# Mutating a minibinder against an Lrp/AsnC family regulator

The target was an Lrp/AsnC family transcriptional regulator from Paracoccaceae, possibly just one domain of it.

Target sequence: MTCVFVQFRCTPGQTYAVANAIWDREVVSELYSTSGEFDLIAKVYIPDEADVGHYLSERLFDIPGIQRTLTTMTFKAF

Its site combined helical residues (W23, R25, Y55, R59), strand residues (S29, E30, K43, Y45) and loops (M1, E26 to V28, P47, E49, A50). The binder, an 84-residue miniprotein, faced it mainly with helix 2, helped by helix 1 and the intervening loop.

Starting binder: MSREELIFEGLKLLSKLVMKYGVKSEEFDQAKARARYYAERGEYDKAIAEARKAREEVKKRVSGVSAEEVLEEVKKLFEEAAAQ

All structures and binding effects here came from computer prediction, not from experiments. Each trial mutated the baseline, meaning the best binder so far. Mutations always refer to the binder, and both chains have an E26.

## Trial 1: R36K

R36K was predicted to bind more weakly. In helix 2, the arginine had only grazed target R25 and E26, whereas lysine hydrogen-bonded to their backbones. Meanwhile, binder loop residue K24 lost its contacts with target S29 and E30. Keeping the positive charge was apparently not enough.

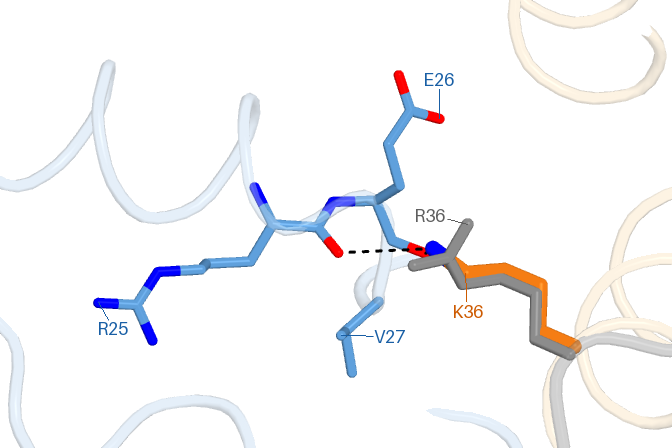
R36K near target R25, E26 and V27, with the old side chain gray, the new one orange and target residues blue. In every panel, a dashed line is a polar contact in that particular model; the text follows the consensus of the predictions, so the two can differ.

## Trial 2: K12Y + D29M

Predicted affinity decreased sharply with K12Y + D29M. Position 12 in helix 1 just brushed target E26 with either side chain. In helix 2, methionine still lay against target S29 and Y45 but lacked the aspartate's hydrogen bond to S29. Binder K24 also let go. Neither mutation could be blamed individually.

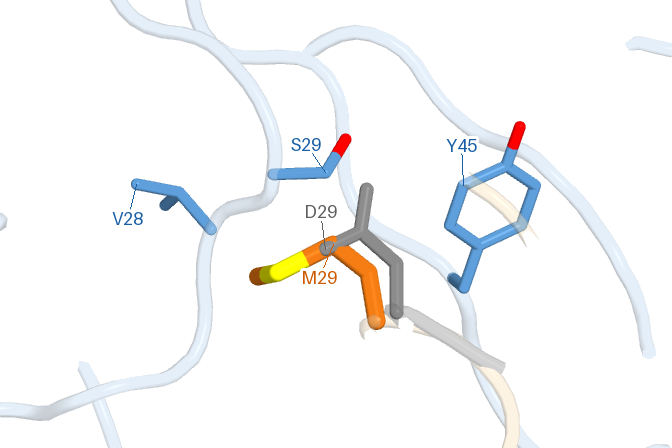
D29M beside target V28, S29 and Y45.

## Trial 3: R36N

With R36N, predicted affinity was lower. The short, neutral asparagine kept only a faint contact with target E26, and the binder's K24 contacts disappeared again. Since arginine itself had made little contact, the local changes explained little.

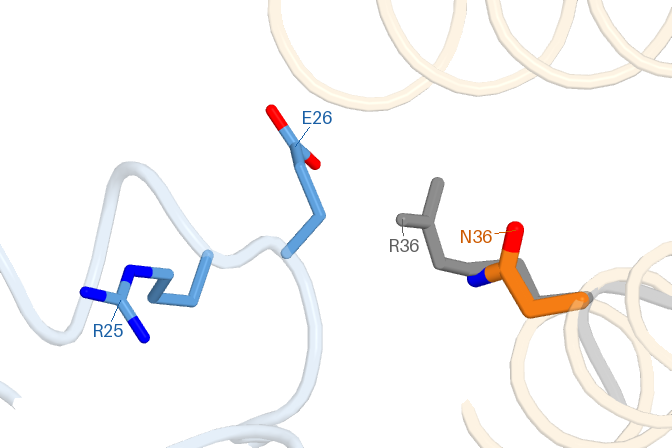
R36N near target R25 and E26.

## Trial 4: A33Y + Y37V

A33Y + Y37V was predicted to diminish binding greatly, and the binder could not be placed reliably. In helix 2, A33 had sat close to target M1, Y45, P47 and Y55, while Y37 had rested against P47, E49, A50 and Y55. Crowding at 33, losing the ring at 37, or both could have been responsible.

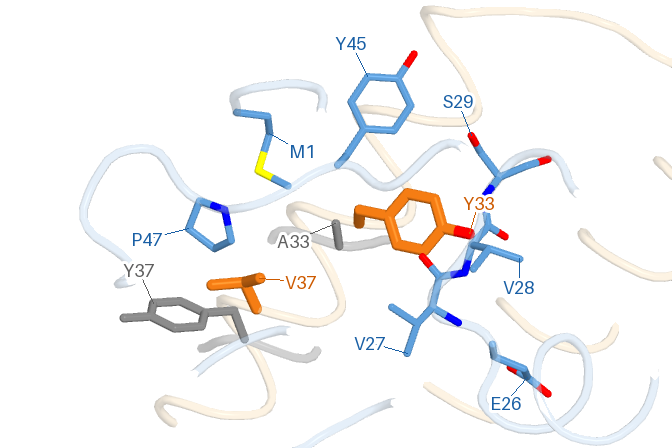
A33Y + Y37V, with target M1, E26 to S29, Y45 and P47.

## Trial 5: K32R

K32R was predicted to bind more tightly and became the baseline. This helix 2 arginine kept the lysine's packing and salt bridge with target E26 and added a hydrogen bond to the V28 backbone. Its branched guanidinium group probably helped by serving the carboxylate and backbone together. The K24 contacts vanished here too, so they were evidently dispensable.

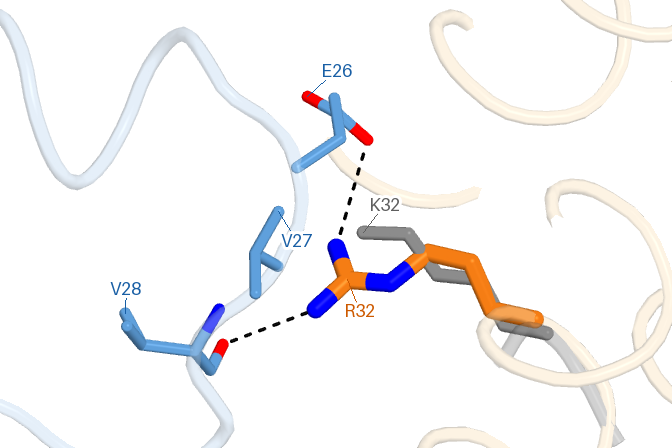
K32R beside target E26, V27 and V28.

## Trial 6: R36Q

Predicted affinity decreased steeply with R36Q. Arginine had by now been leaning on target E26, and glutamine hydrogen-bonded to that residue's backbone instead. Binder K12 gained contact with target E26, but S15 lost its hydrogen bond and R32 its salt bridge there, and binder E40 approached the like-charged target E58. R36 may have helped position its neighbors.

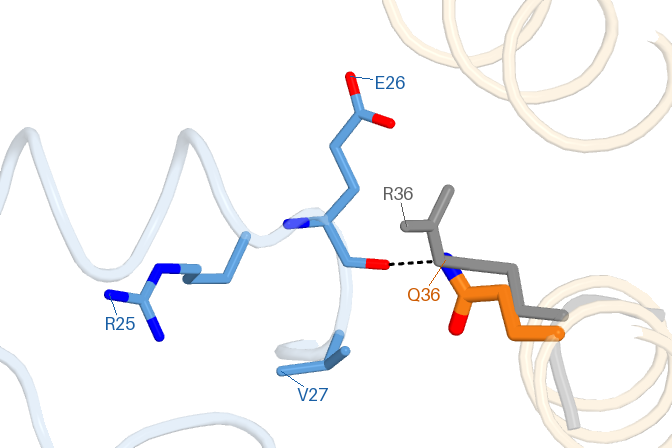
R36Q near target R25, E26 and V27.

## Trial 7: S15R

S15R was predicted to boost binding and was carried forward. The helix 1 serine had hydrogen-bonded to target E26. Arginine formed a salt bridge there and also reached target W23, whose ring suits a long cationic side chain.

Binder K12, M19 and A33 settled against target E26, W23 and Y45, respectively. These gains apparently outweighed losing the binder E26 salt bridge to target K43, the D29 hydrogen bond to target S29 and the Y37 contact with target Y55.

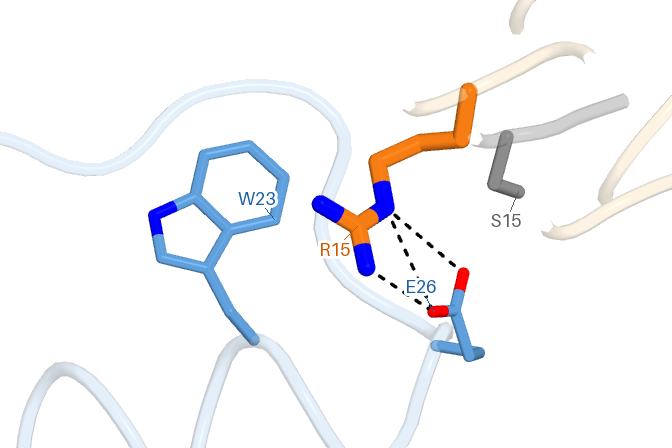
S15R beside target W23 and E26.

## Trial 8: E26F

The E26F variant was predicted to bind more weakly. The binder's helix 2 glutamate had hydrogen-bonded to target Y45, while phenylalanine simply rested against it. A polar side chain may suit this spot better than a purely hydrophobic ring.

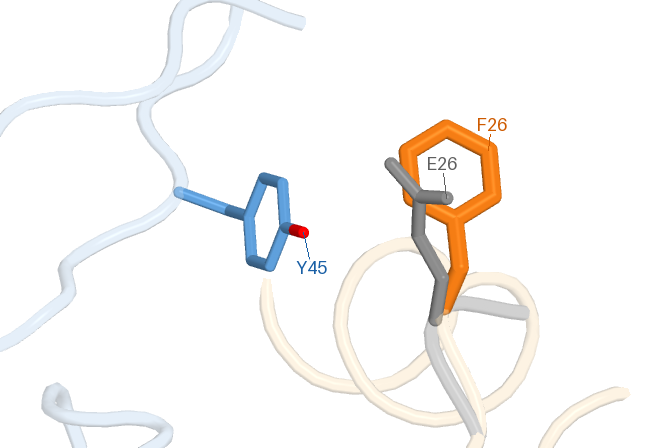
E26F beside target Y45.

## Trial 9: E26Q + Y37F

E26Q + Y37F left predicted affinity essentially unchanged, so the baseline stayed. Glutamine traded the hydrogen bond with target Y45 for packing. Phenylalanine kept the tyrosine's contacts with target P47 and E49 and added A50. Neither the charge at 26 nor the hydroxyl at 37 looked essential, although opposing effects could have canceled.

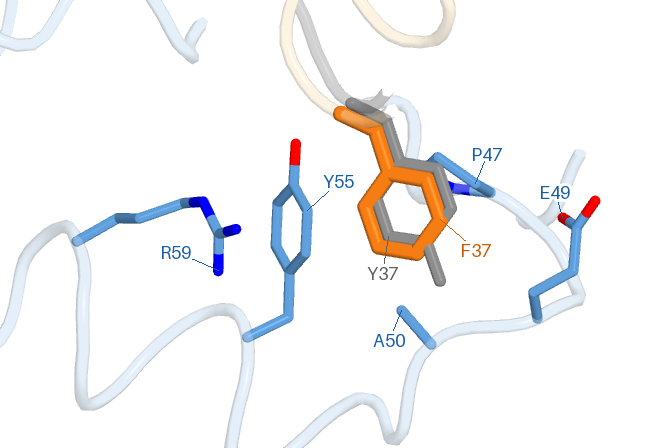
Y37F among target P47, E49, A50, Y55 and R59.

## Trial 10: R15W + M19Y

Predicted affinity was much lower with R15W + M19Y, both in helix 1. Tryptophan still touched target W23 but could not form the arginine's salt bridge with target E26, and tyrosine lost the methionine's contact with W23. Binder R32 also lost its salt bridge and its bond to the target V28 backbone. Renewed K24 contacts and a salt bridge from R36 to target E26 apparently could not compensate.

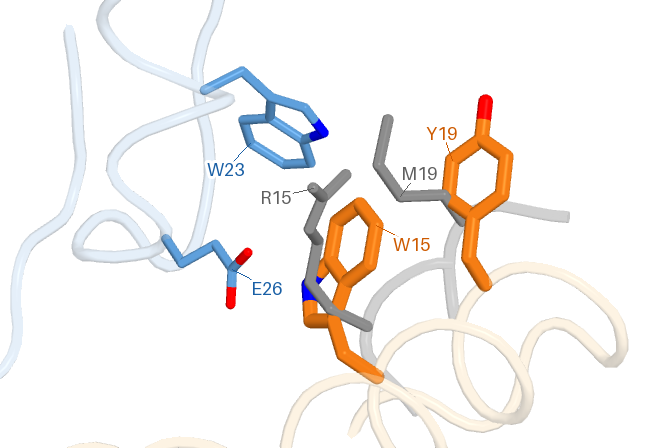
R15W + M19Y near target W23 and E26.

## Trial 11: Y37P

Y37P was predicted to bind far more weakly. Proline made no lasting contact where tyrosine had met target P47 and E49. The binder shifted, separating its Q30 from target M1 and its A33 from target Y45. Besides removing the aromatic ring, proline may have distorted helix 2, since it lacks a backbone NH.

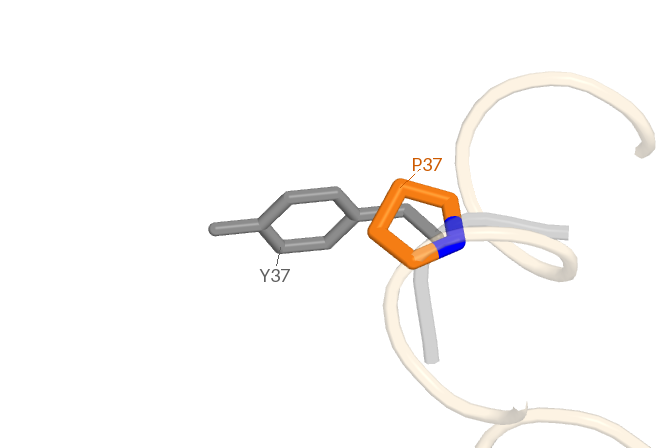
Y37P, with the old binder laid onto the new pose and no target residue close enough to draw.

## Trial 12: D29R + Y37E

D29R + Y37E caused a large decrease in predicted affinity and left the binding pose uncertain. D29 had touched target S29 and Y45, close to the like-charged E30, so arginine might have seemed a good match. However, Y37E replaced a ring with an acid beside target E49. Repulsion and lost packing were plausible causes, but the two mutations could not be separated.

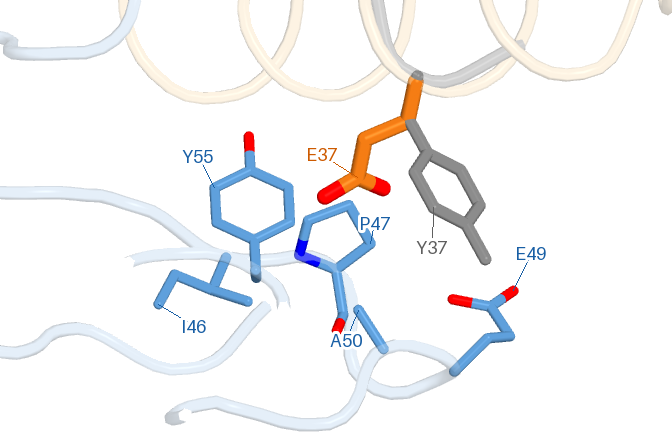
Y37E near target I46, P47, E49, A50 and Y55, with the variant laid onto the earlier design's pose.

## Trial 13: R32S

R32S was predicted to diminish binding markedly. Serine, probably too short to reach, kept none of the arginine's packing and salt bridge with target E26 or its bonds to the E26 and V28 backbones. Binder R36 picked up a salt bridge to target E26 and R15 reached the V28 backbone, but R15 gave up its own salt bridge.

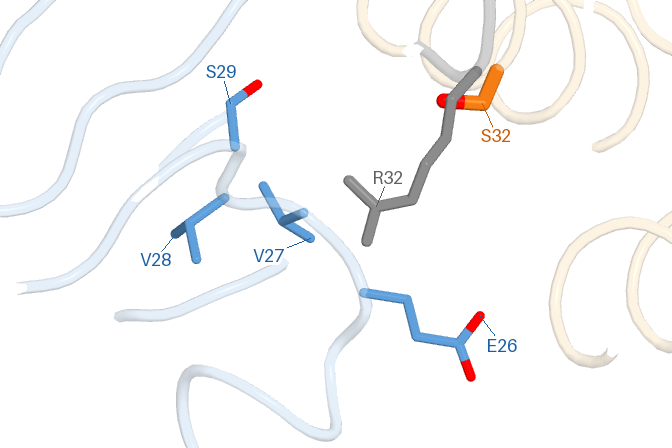
R32S near target E26, V27, V28 and S29.

## Trial 14: R32S + R34L

Predicted affinity was also far lower for R32S + R34L. Serine again lost the hold on the target's E26 to V28 loop. In helix 2, leucine kept R34's contact with target M1 and added P47. That extra packing did not rescue the design, and R32S alone had already produced a large drop.

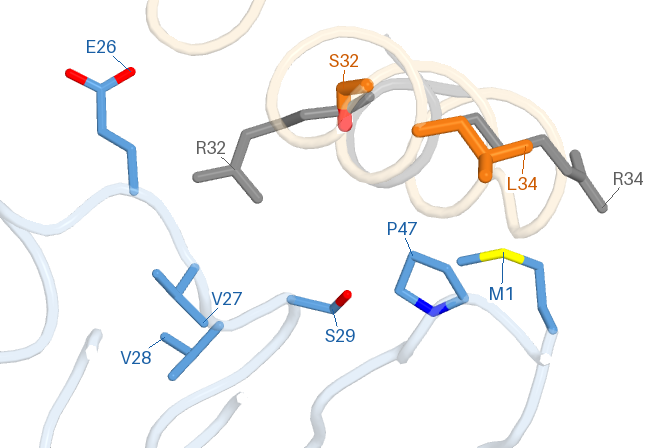
R32S + R34L, with target M1, E26 to S29 and P47.

## Trial 15: M19W

M19W was predicted to bind much more weakly. Methionine had nestled against target W23, but tryptophan found no stable contact. Binder R15 gained bonds to the target's W23 and V28 backbones, while K12 left target E26. Together with M19Y, this suggested that a flexible chain fits here better than a bulky ring.

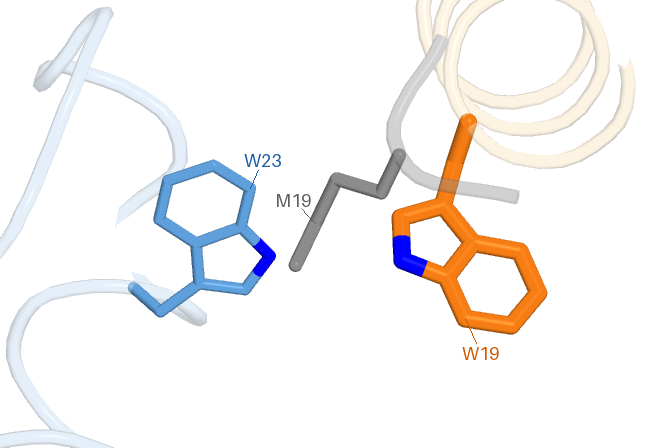
M19W near target W23.

## Trial 16: Y37N + E40W

Y37N + E40W decreased predicted affinity substantially. Asparagine touched target P47 and hydrogen-bonded to Y55 but lost E49. Further along helix 2, tryptophan lay against target R59 in place of the glutamate's salt bridge, and binder A33 left target Y45. Losing either the ring at 37 or the charge pair might have caused the drop.

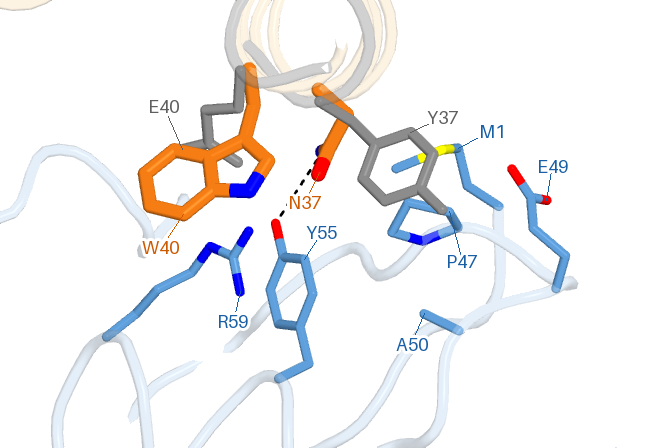
Y37N + E40W, with target M1, P47, E49, A50, Y55 and R59.

## Trial 17: D29Y + Y37W

D29Y + Y37W was predicted to bind more tightly and became the baseline. Tyrosine kept the contacts with target S29 and Y45 while removing a negative charge near target E30. The broader tryptophan ring extended from target P47 and E49 to A50 and Y55. Binder E26 regained its salt bridge with target K43, though it now also sat near E30. Either mutation, or both, could have supplied the gain.

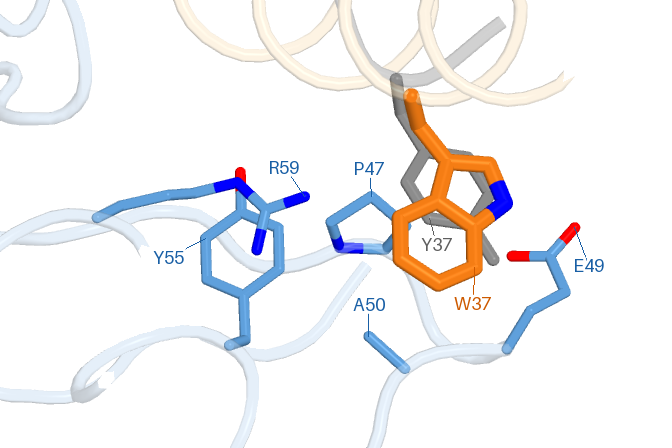
Y37W among target P47, E49, A50, Y55 and R59.

## What this target wants from a binder

The best design carried S15R + D29Y + K32R + Y37W. Its predicted affinity was far higher than the starting binder's, and its interface was modelled with confidence.

Final binder: MSREELIFEGLKLLRKLVMKYGVKSEEFYQARARARWYAERGEYDKAIAEARKAREEVKKRVSGVSAEEVLEEVKKLFEEAAAQ

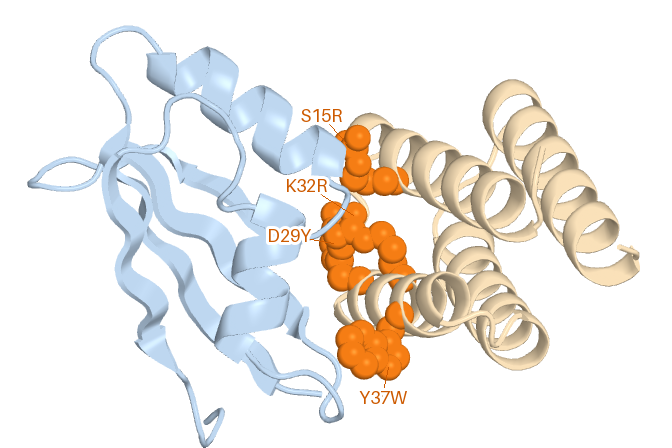
The whole final complex, with the target pale blue, the binder pale orange and side chains that differ from the start as orange spheres.

The predictions favored arginines around target E26: binder R32 for a salt bridge and backbone hydrogen bonds along that loop, R15 for a salt bridge and contact with target W23, and R36 over lysine, asparagine or glutamine. They also favored methionine at binder 19 against W23, and a large aromatic at 37 over target P47, E49, A50 and Y55.

Support was less direct for tyrosine at 29 against target S29 and Y45, alanine at 33, and glutamate at 40 opposite target R59, since these positions were only changed in pairs. Binder 26 appeared to prefer a polar side chain near target K43 and Y45.

The modelled results argued against bulky rings at 19, phenylalanine at 26, serine at 32 and proline at 37. Every other variant lacking an aromatic at 37 also fared badly, though each carried a second mutation.